# A minibinder for a bacterial HIRAN domain-containing protein

Target, a bacterial HIRAN domain-containing protein: MRYIEHIVEPDRLLLSWQPPDGAERMRLFVAELLKNGDDADLVYLTQSDDYTLARERGFREYPGFSAAKERHDNVLPGFLKRLPPRTRRDFGVYLNAIRIRPETAISDFALLGYSGAKLPWDDFTIIHPFTSAQPPFELLVKVQGCRYLGDALQYEHLSVGMAAAFEEEPDNEKDPDAVRIMIAGRKIGYVPRGLATQVRQWTRNGFGMDATLERINGSKEAPSLFLFLAVKSLAG

Starting binder: DEDAPDENNINDIMELFPVSIMLYQLEPDELSSLSQDEKDKLFKKYFKLYKRIAKKHPGYSKKQIFKILMKKVKERIASR

Predicted starting complex, target first:
């Protein structure tokens, strides 16, 4: 089991929304959360293509923050409701499940990003974009799109610790920033949109990237795969 | 009791967290007045209900199961 040793404190997070039928592969960024002192502000991305498409697909607003108003101040307490209370005696188990040691000091704002803050009753996820992150640091990468590979995934042949590689797909018509994930010469899915640009930049900057399959959950029909990615400043 | 959470099973713990978060969102004032032991018993009670709903509806997504769970919790709160 590998652990995140270097927490990157975000100055902003992305609020991601996925259409409720679950068939859509693309997550849509509808807002930013901008760190402001010990709190955060929400800004809807009303001028973005993602926001326009989200509205067409049925996005209305994040509950409690009307989309009629582009900016909402002091939203952090509302988003912390997506996390288990720190006072739970098993909070350390929660941190361990996202590969954070129980004794690690992590801010609530960072924890929203590192956990993804996903709830089963809504369609929101919070993305840490790792903007301007400098090595060394580590993160979990959820593999996107793996369920559409069927037998080509060879789910039953995957093992924790297998090395993963990243390959750019600049001729991807839907997302020219797409980065595919390869294990043993086979595509197993994609880097999430919120990280793909950064993974490309880290590769192009010559950072060492050590990615391994860290968690294999779900089933062949509904796989849930996570990589552990360690990013280092090194030659080689 | 196969429906009770196993505190040594990481998957049970990870499924219990959404139940507890839901209860804090639906019943925050009631939960704030309970001791930690009382909270733990309540969370385990509703986790068992979640598991029973999931077993009754094996084809449901987690979202569908939680929709039913949330409705049942709201009805119990309203009946008090």

All structures and changes in binding described here were computed, not measured.

## Around the target's Pro120 and Trp121

The first variant was Asp6Asn + Phe66Trp + Lys67Gln. Binder Phe66, in helix 4, lay against target Pro120 and Trp121, while Asp6 and Lys67 had no lasting contacts. Predicted binding improved, and this variant became the parent. Trp66 kept both partners, Gln67 grazed Trp121, and Asn6 stayed free. The larger ring may have covered the target loop better, but no replacement was tested alone.

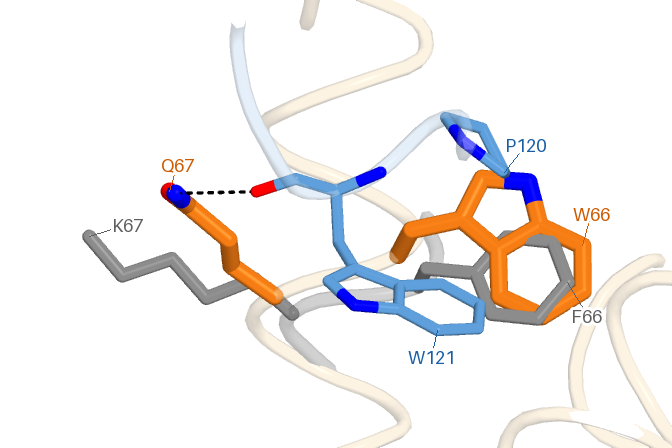
Phe66Trp and Lys67Gln beside target Pro120 and Trp121, with old side chains gray, new ones orange and target residues blue. Only one of the repeated predictions is pictured each time, with dashes for its possible hydrogen bonds; a bond that most other predictions lack is treated as absent in the text.

Pro18Lys replaced a helix 1 proline that rested on target Pro120. This variant was predicted to perform far worse than the parent. No reliable pose emerged, though a long, positive side chain may have suited this nonpolar contact poorly.

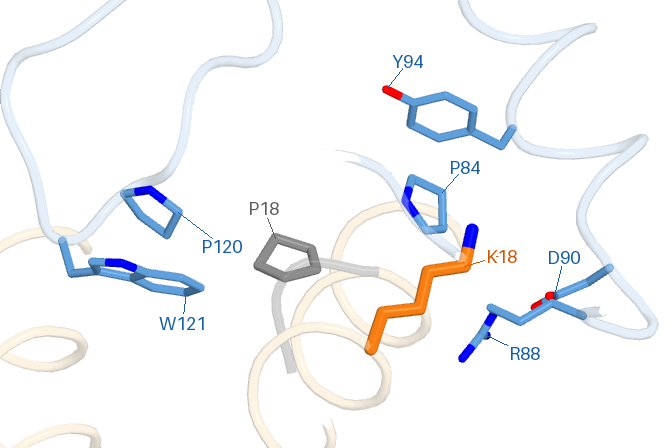
Pro18Lys laid onto the parent's pose, with target Pro120 and Trp121 among the residues drawn.

## Helix 1 and the target's Pro84 to Tyr94 stretch

Tyr24Val removed a ring that leaned on target Pro85. The predicted verdict was much weaker binding. Valine scarcely reached the proline, suggesting that this parent relied on the ring's packing.

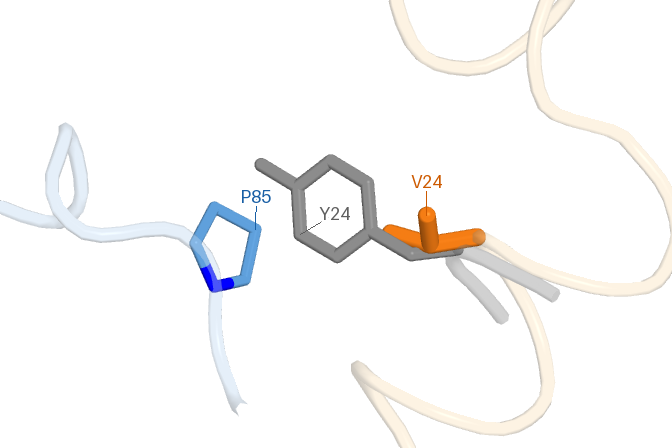
Tyr24Val beside target Pro85.

Ser20Asp changed a serine that touched and hydrogen-bonded to target Arg88. The modelled complex seemed far more loosely bound. Although aspartate can pair with arginine, no dependable pose was found; perhaps the site could not accommodate a larger, charged group.

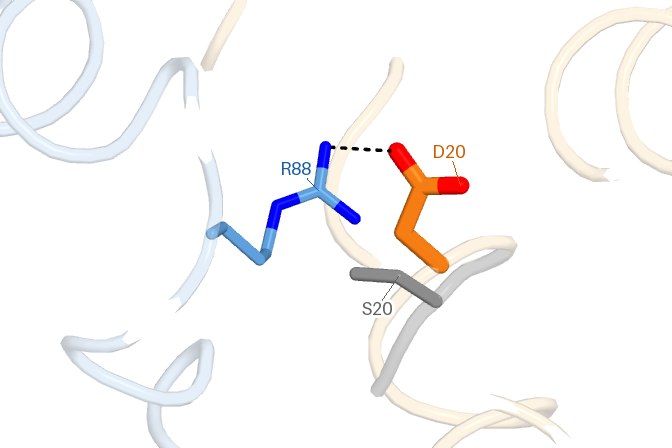
Ser20Asp beside target Arg88.

Phe17Gln replaced a ring nestled among target Pro84, Arg88, Asp90, Val93 and Tyr94. The predicted verdict was unfavorable. Glutamine only brushed Pro84 and Arg88, and a new salt bridge from binder Glu7 to target Arg99 apparently did not offset the lost packing in this parent.

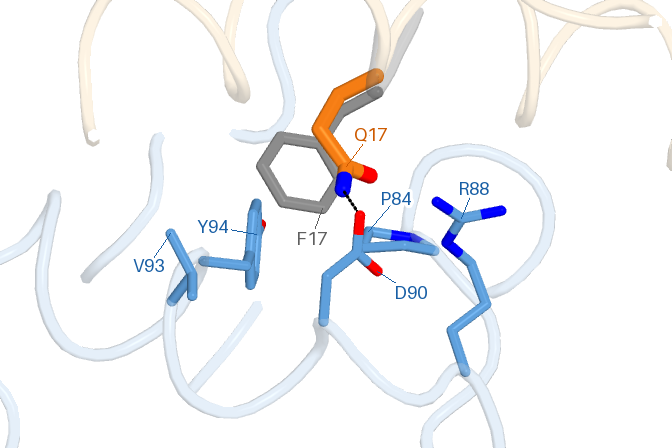
Phe17Gln among target Pro84, Arg88, Asp90, Val93 and Tyr94.

## The target's Pro120 and Arg88 loops

Pro18Asn returned to the binder proline on target Pro120. Predicted affinity improved, and the replacement was carried forward. Asparagine kept that contact, while binder Met14 moved from target Ala97 to Tyr94. Unlike lysine, asparagine is compact and neutral, and removing proline may also have relaxed the helix.

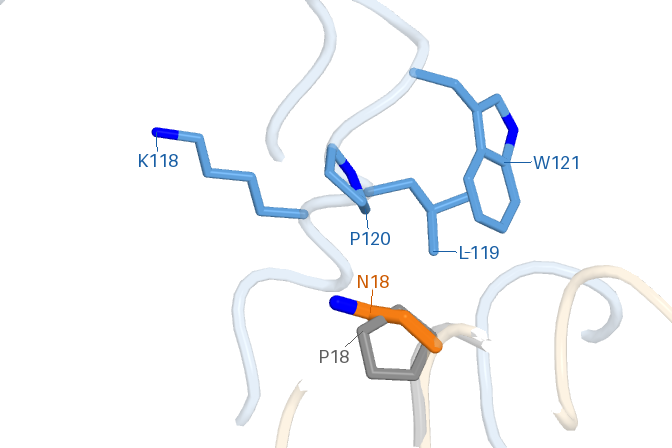
Pro18Asn beside target Lys118, Leu119, Pro120 and Trp121.

Lys39Gln altered a helix 3 lysine with no stable target contact. Computed binding improved, making this the new parent. Gln39 hydrogen-bonded to target Arg88, and binder Gln36 gained bonds to Arg88 and the Thr87 backbone, although binder Ser20 lost its bond to Arg88. Removing a positive charge probably helped helix 3 settle against this arginine-rich loop.

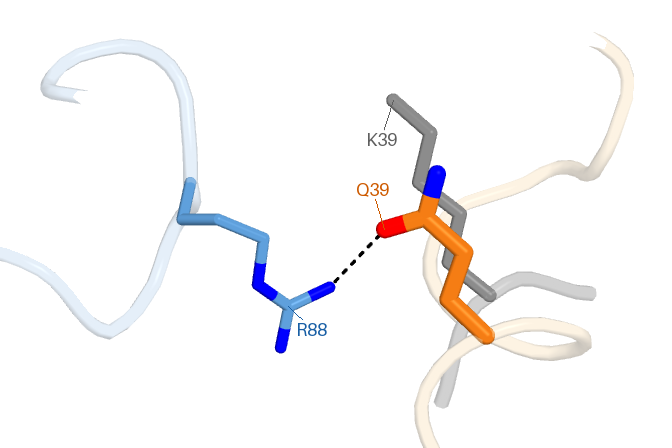
Lys39Gln beside target Arg88.

Next came Ile21Val + Met22Gln + Trp66Ser. Binder Ile21 sat among target Arg82, Leu83, Pro84, Leu119 and Trp121; Met22 and Trp66 also touched Trp121, and Trp66 covered Pro120. The variant was predicted to bind far worse than the parent and had no trustworthy pose. Together, the smaller or more polar side chains probably dismantled the hydrophobic cluster around Trp121.

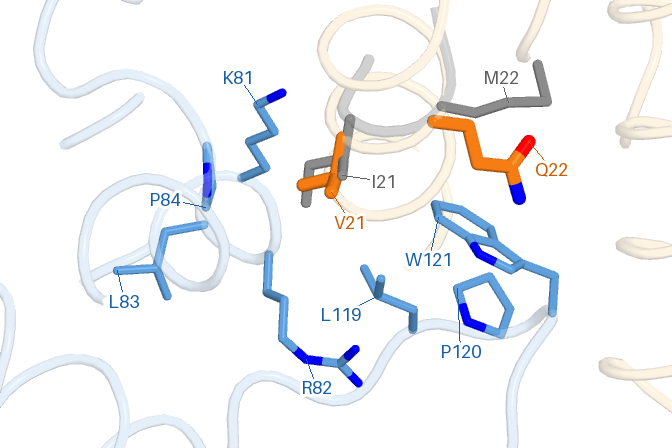
Ile21Val and Met22Gln beside target Lys81 to Pro84 and Leu119 to Trp121.

## Helix 1 against the target's Tyr94 and Ala97

Phe17Gln was tried again in the current parent, where the ring contacted target Pro84, Asp90, Val93 and Tyr94. Predicted binding held steady, and the parent was retained. Glutamine packed only against Tyr94. The stronger helix 3 contacts may have made the ring less necessary than before.

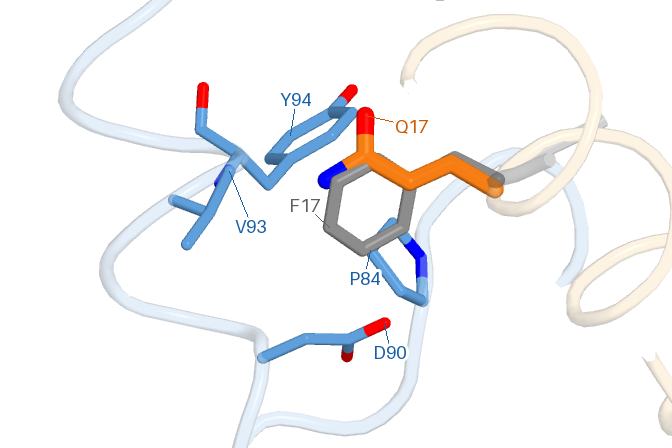
Phe17Gln among target Pro84, Asp90, Val93 and Tyr94.

Ile10Pro replaced a helix 1 side chain lying on target Ala97 and Arg215. The modelled complex seemed just as tightly bound, and the replacement was not kept. Proline merely skimmed target Asn217, so the original packing probably contributed little.

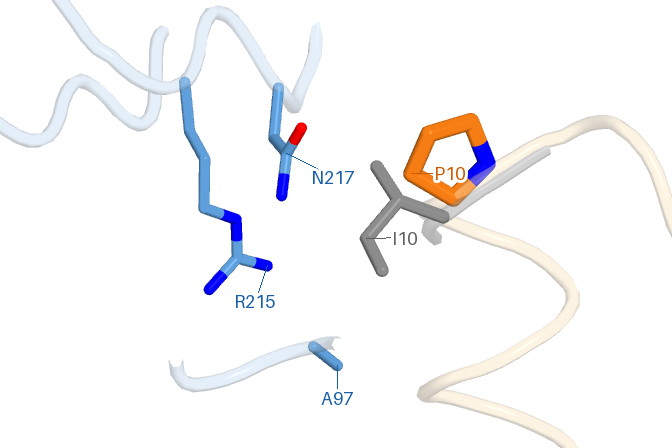
Ile10Pro near target Ala97, Arg215 and Asn217.

## Polar contacts from helices 3 and 4

Gln36Glu changed a residue that lay along target Arg88 and Arg89, hydrogen-bonding to Arg88 and the backbone of Thr87 and Arg89. The predicted verdict was neutral, leaving the parent in place. Glutamate kept the packing and the Arg89 backbone bond but exchanged the other bonds for a salt bridge with Arg89, apparently an even trade.

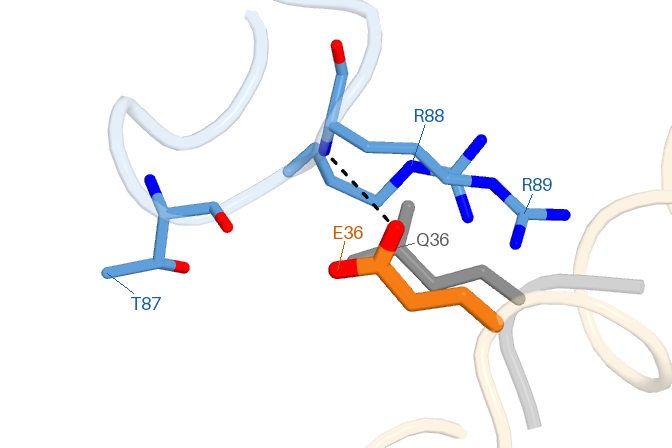
Gln36Glu beside target Thr87, Arg88 and Arg89.

Lys63Val removed a helix 4 lysine that touched target Trp121 and formed a salt bridge with Asp123. Predicted affinity was conserved, and the parent stood. Valine made only glancing contact with target Pro120 and Trp121. The bridge may have been worth little, as is common when water competes for the charges.

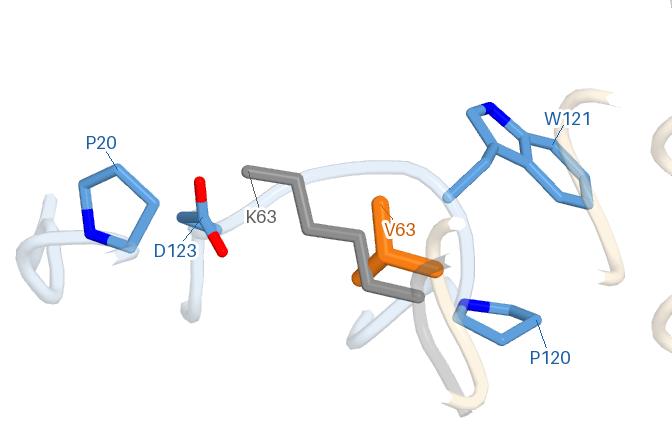
Lys63Val near target Pro20, Pro120, Trp121 and Asp123.

## Across the binder's helices

In Tyr24Val + Gln39Glu + Gln67Leu, the old residues respectively rested on target Pro85, hydrogen-bonded to Arg88 and grazed Trp121. Predicted binding was unaffected, and the variant was set aside. Val24 and Leu67 touched their partners only lightly, while Glu39 formed a salt bridge with Arg88. Tyr24Val had been very costly alone, so either its companions compensated or this parent depended less on the ring.

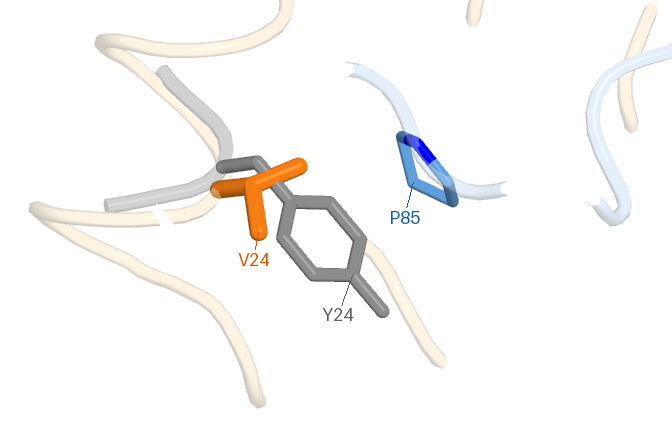
Tyr24Val beside target Pro85.

Asn11Gln + Phe17Leu + Gln25Leu changed helix 1. Binder Asn11 brushed target Asn217 and Gly218, Phe17 occupied its site by Tyr94, and Gln25 hydrogen-bonded to the target Lys81 backbone. The variant was predicted to perform on par with the parent, which stayed. Gln11 lost contact, Leu17 retained target Asp90 and Tyr94, and Leu25 packed against Lys81. Binder Gln67 gained a bond to the target Trp121 backbone, so small gains and losses may have cancelled.

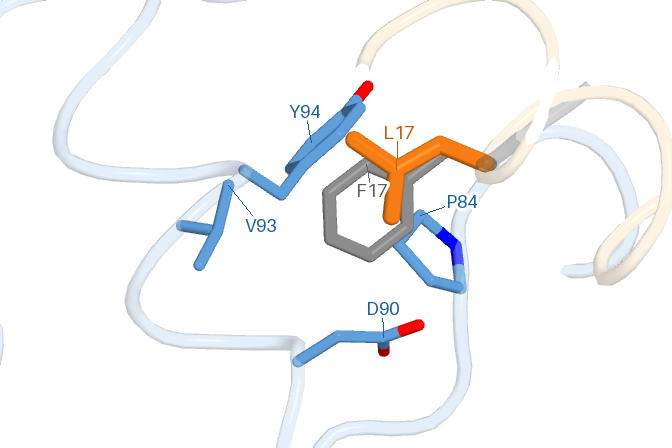
Phe17Leu among target Pro84, Asp90, Val93 and Tyr94.

Asn11Ser + Ile21Met + Phe43Tyr altered the light contact with target Asn217 and Gly218, the isoleucine between target Pro84 and Trp121, and a helix 3 ring on target Arg88. Predicted binding worsened. Ser11 made no lasting contact and Tyr43 stayed on Arg88, but Met21 lost Trp121, the pose shifted, and binder Gln36 let go of Arg88. Methionine may have fitted less well than branched isoleucine, though its effect was not isolated.

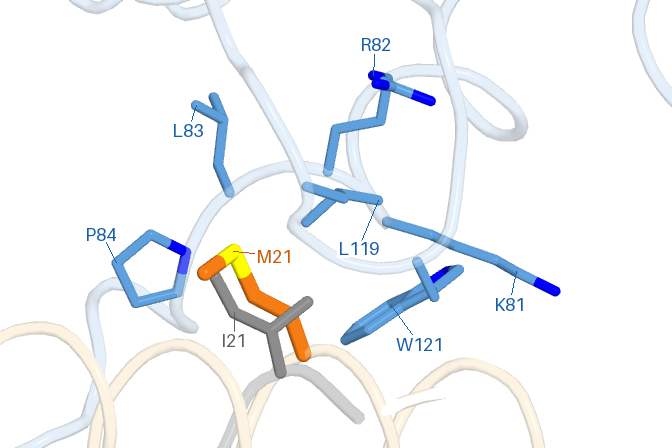
Ile21Met among target Lys81 to Pro84, Leu119 and Trp121.

In Ile13Leu + Glu15Phe + Gln36Ser, the first two binder residues had only skimmed target Val93 and Pro120, respectively, while Gln36 bonded along Thr87 to Arg89. The modelled complex seemed more loosely bound. Leu13 still grazed Val93, Phe15 found no partner, and Ser36 kept only packing against Arg89. Binder Gln39 and Asp40 also lost their bonds to target Arg88, making the weakened polar network a plausible cause.

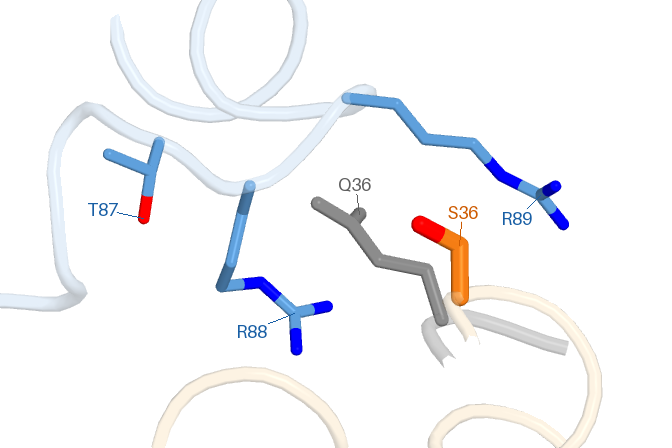
Gln36Ser beside target Thr87, Arg88 and Arg89.

## What this target wants

The best design carried Asp6Asn + Pro18Asn + Lys39Gln + Phe66Trp + Lys67Gln. It had a confidently modelled interface and was predicted to bind far better than the starting binder.

Final binder: DEDAPNENNINDIMELFNVSIMLYQLEPDELSSLSQDEQDKLFKKYFKLYKRIAKKHPGYSKKQIWQILMKKVKERIASR

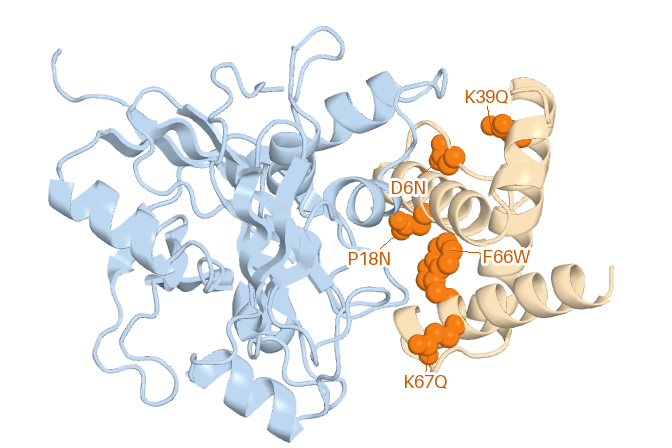
The final complex, with the target pale blue, the binder pale orange and side chains that differ from the start as orange spheres.

The predictions favored a hydrophobic cluster around target Pro120 and Trp121, supplied by binder Ile21, Met22, Trp66 and Met70, with compact, neutral Asn18 alongside. Evidence for the cluster came from combined replacements, and Met70 was never varied. At target Thr87 to Arg89, they favored side chains long enough to hydrogen-bond: glutamine at binder positions 36 and 39, with glutamate tolerated, supported by salt bridges from binder Asp37 and Asp40.

Binder Phe17 and Tyr24 were the safer choices against target Tyr94 and Pro85, although their predicted value depended on the rest of the design. Binder Ile10 and Lys63 were more freely replaced. The predictions argued against lysine at binder positions 18 and 39, aspartate at 20, and combinations that thinned the Trp121 cluster or broke the bonds to Arg88.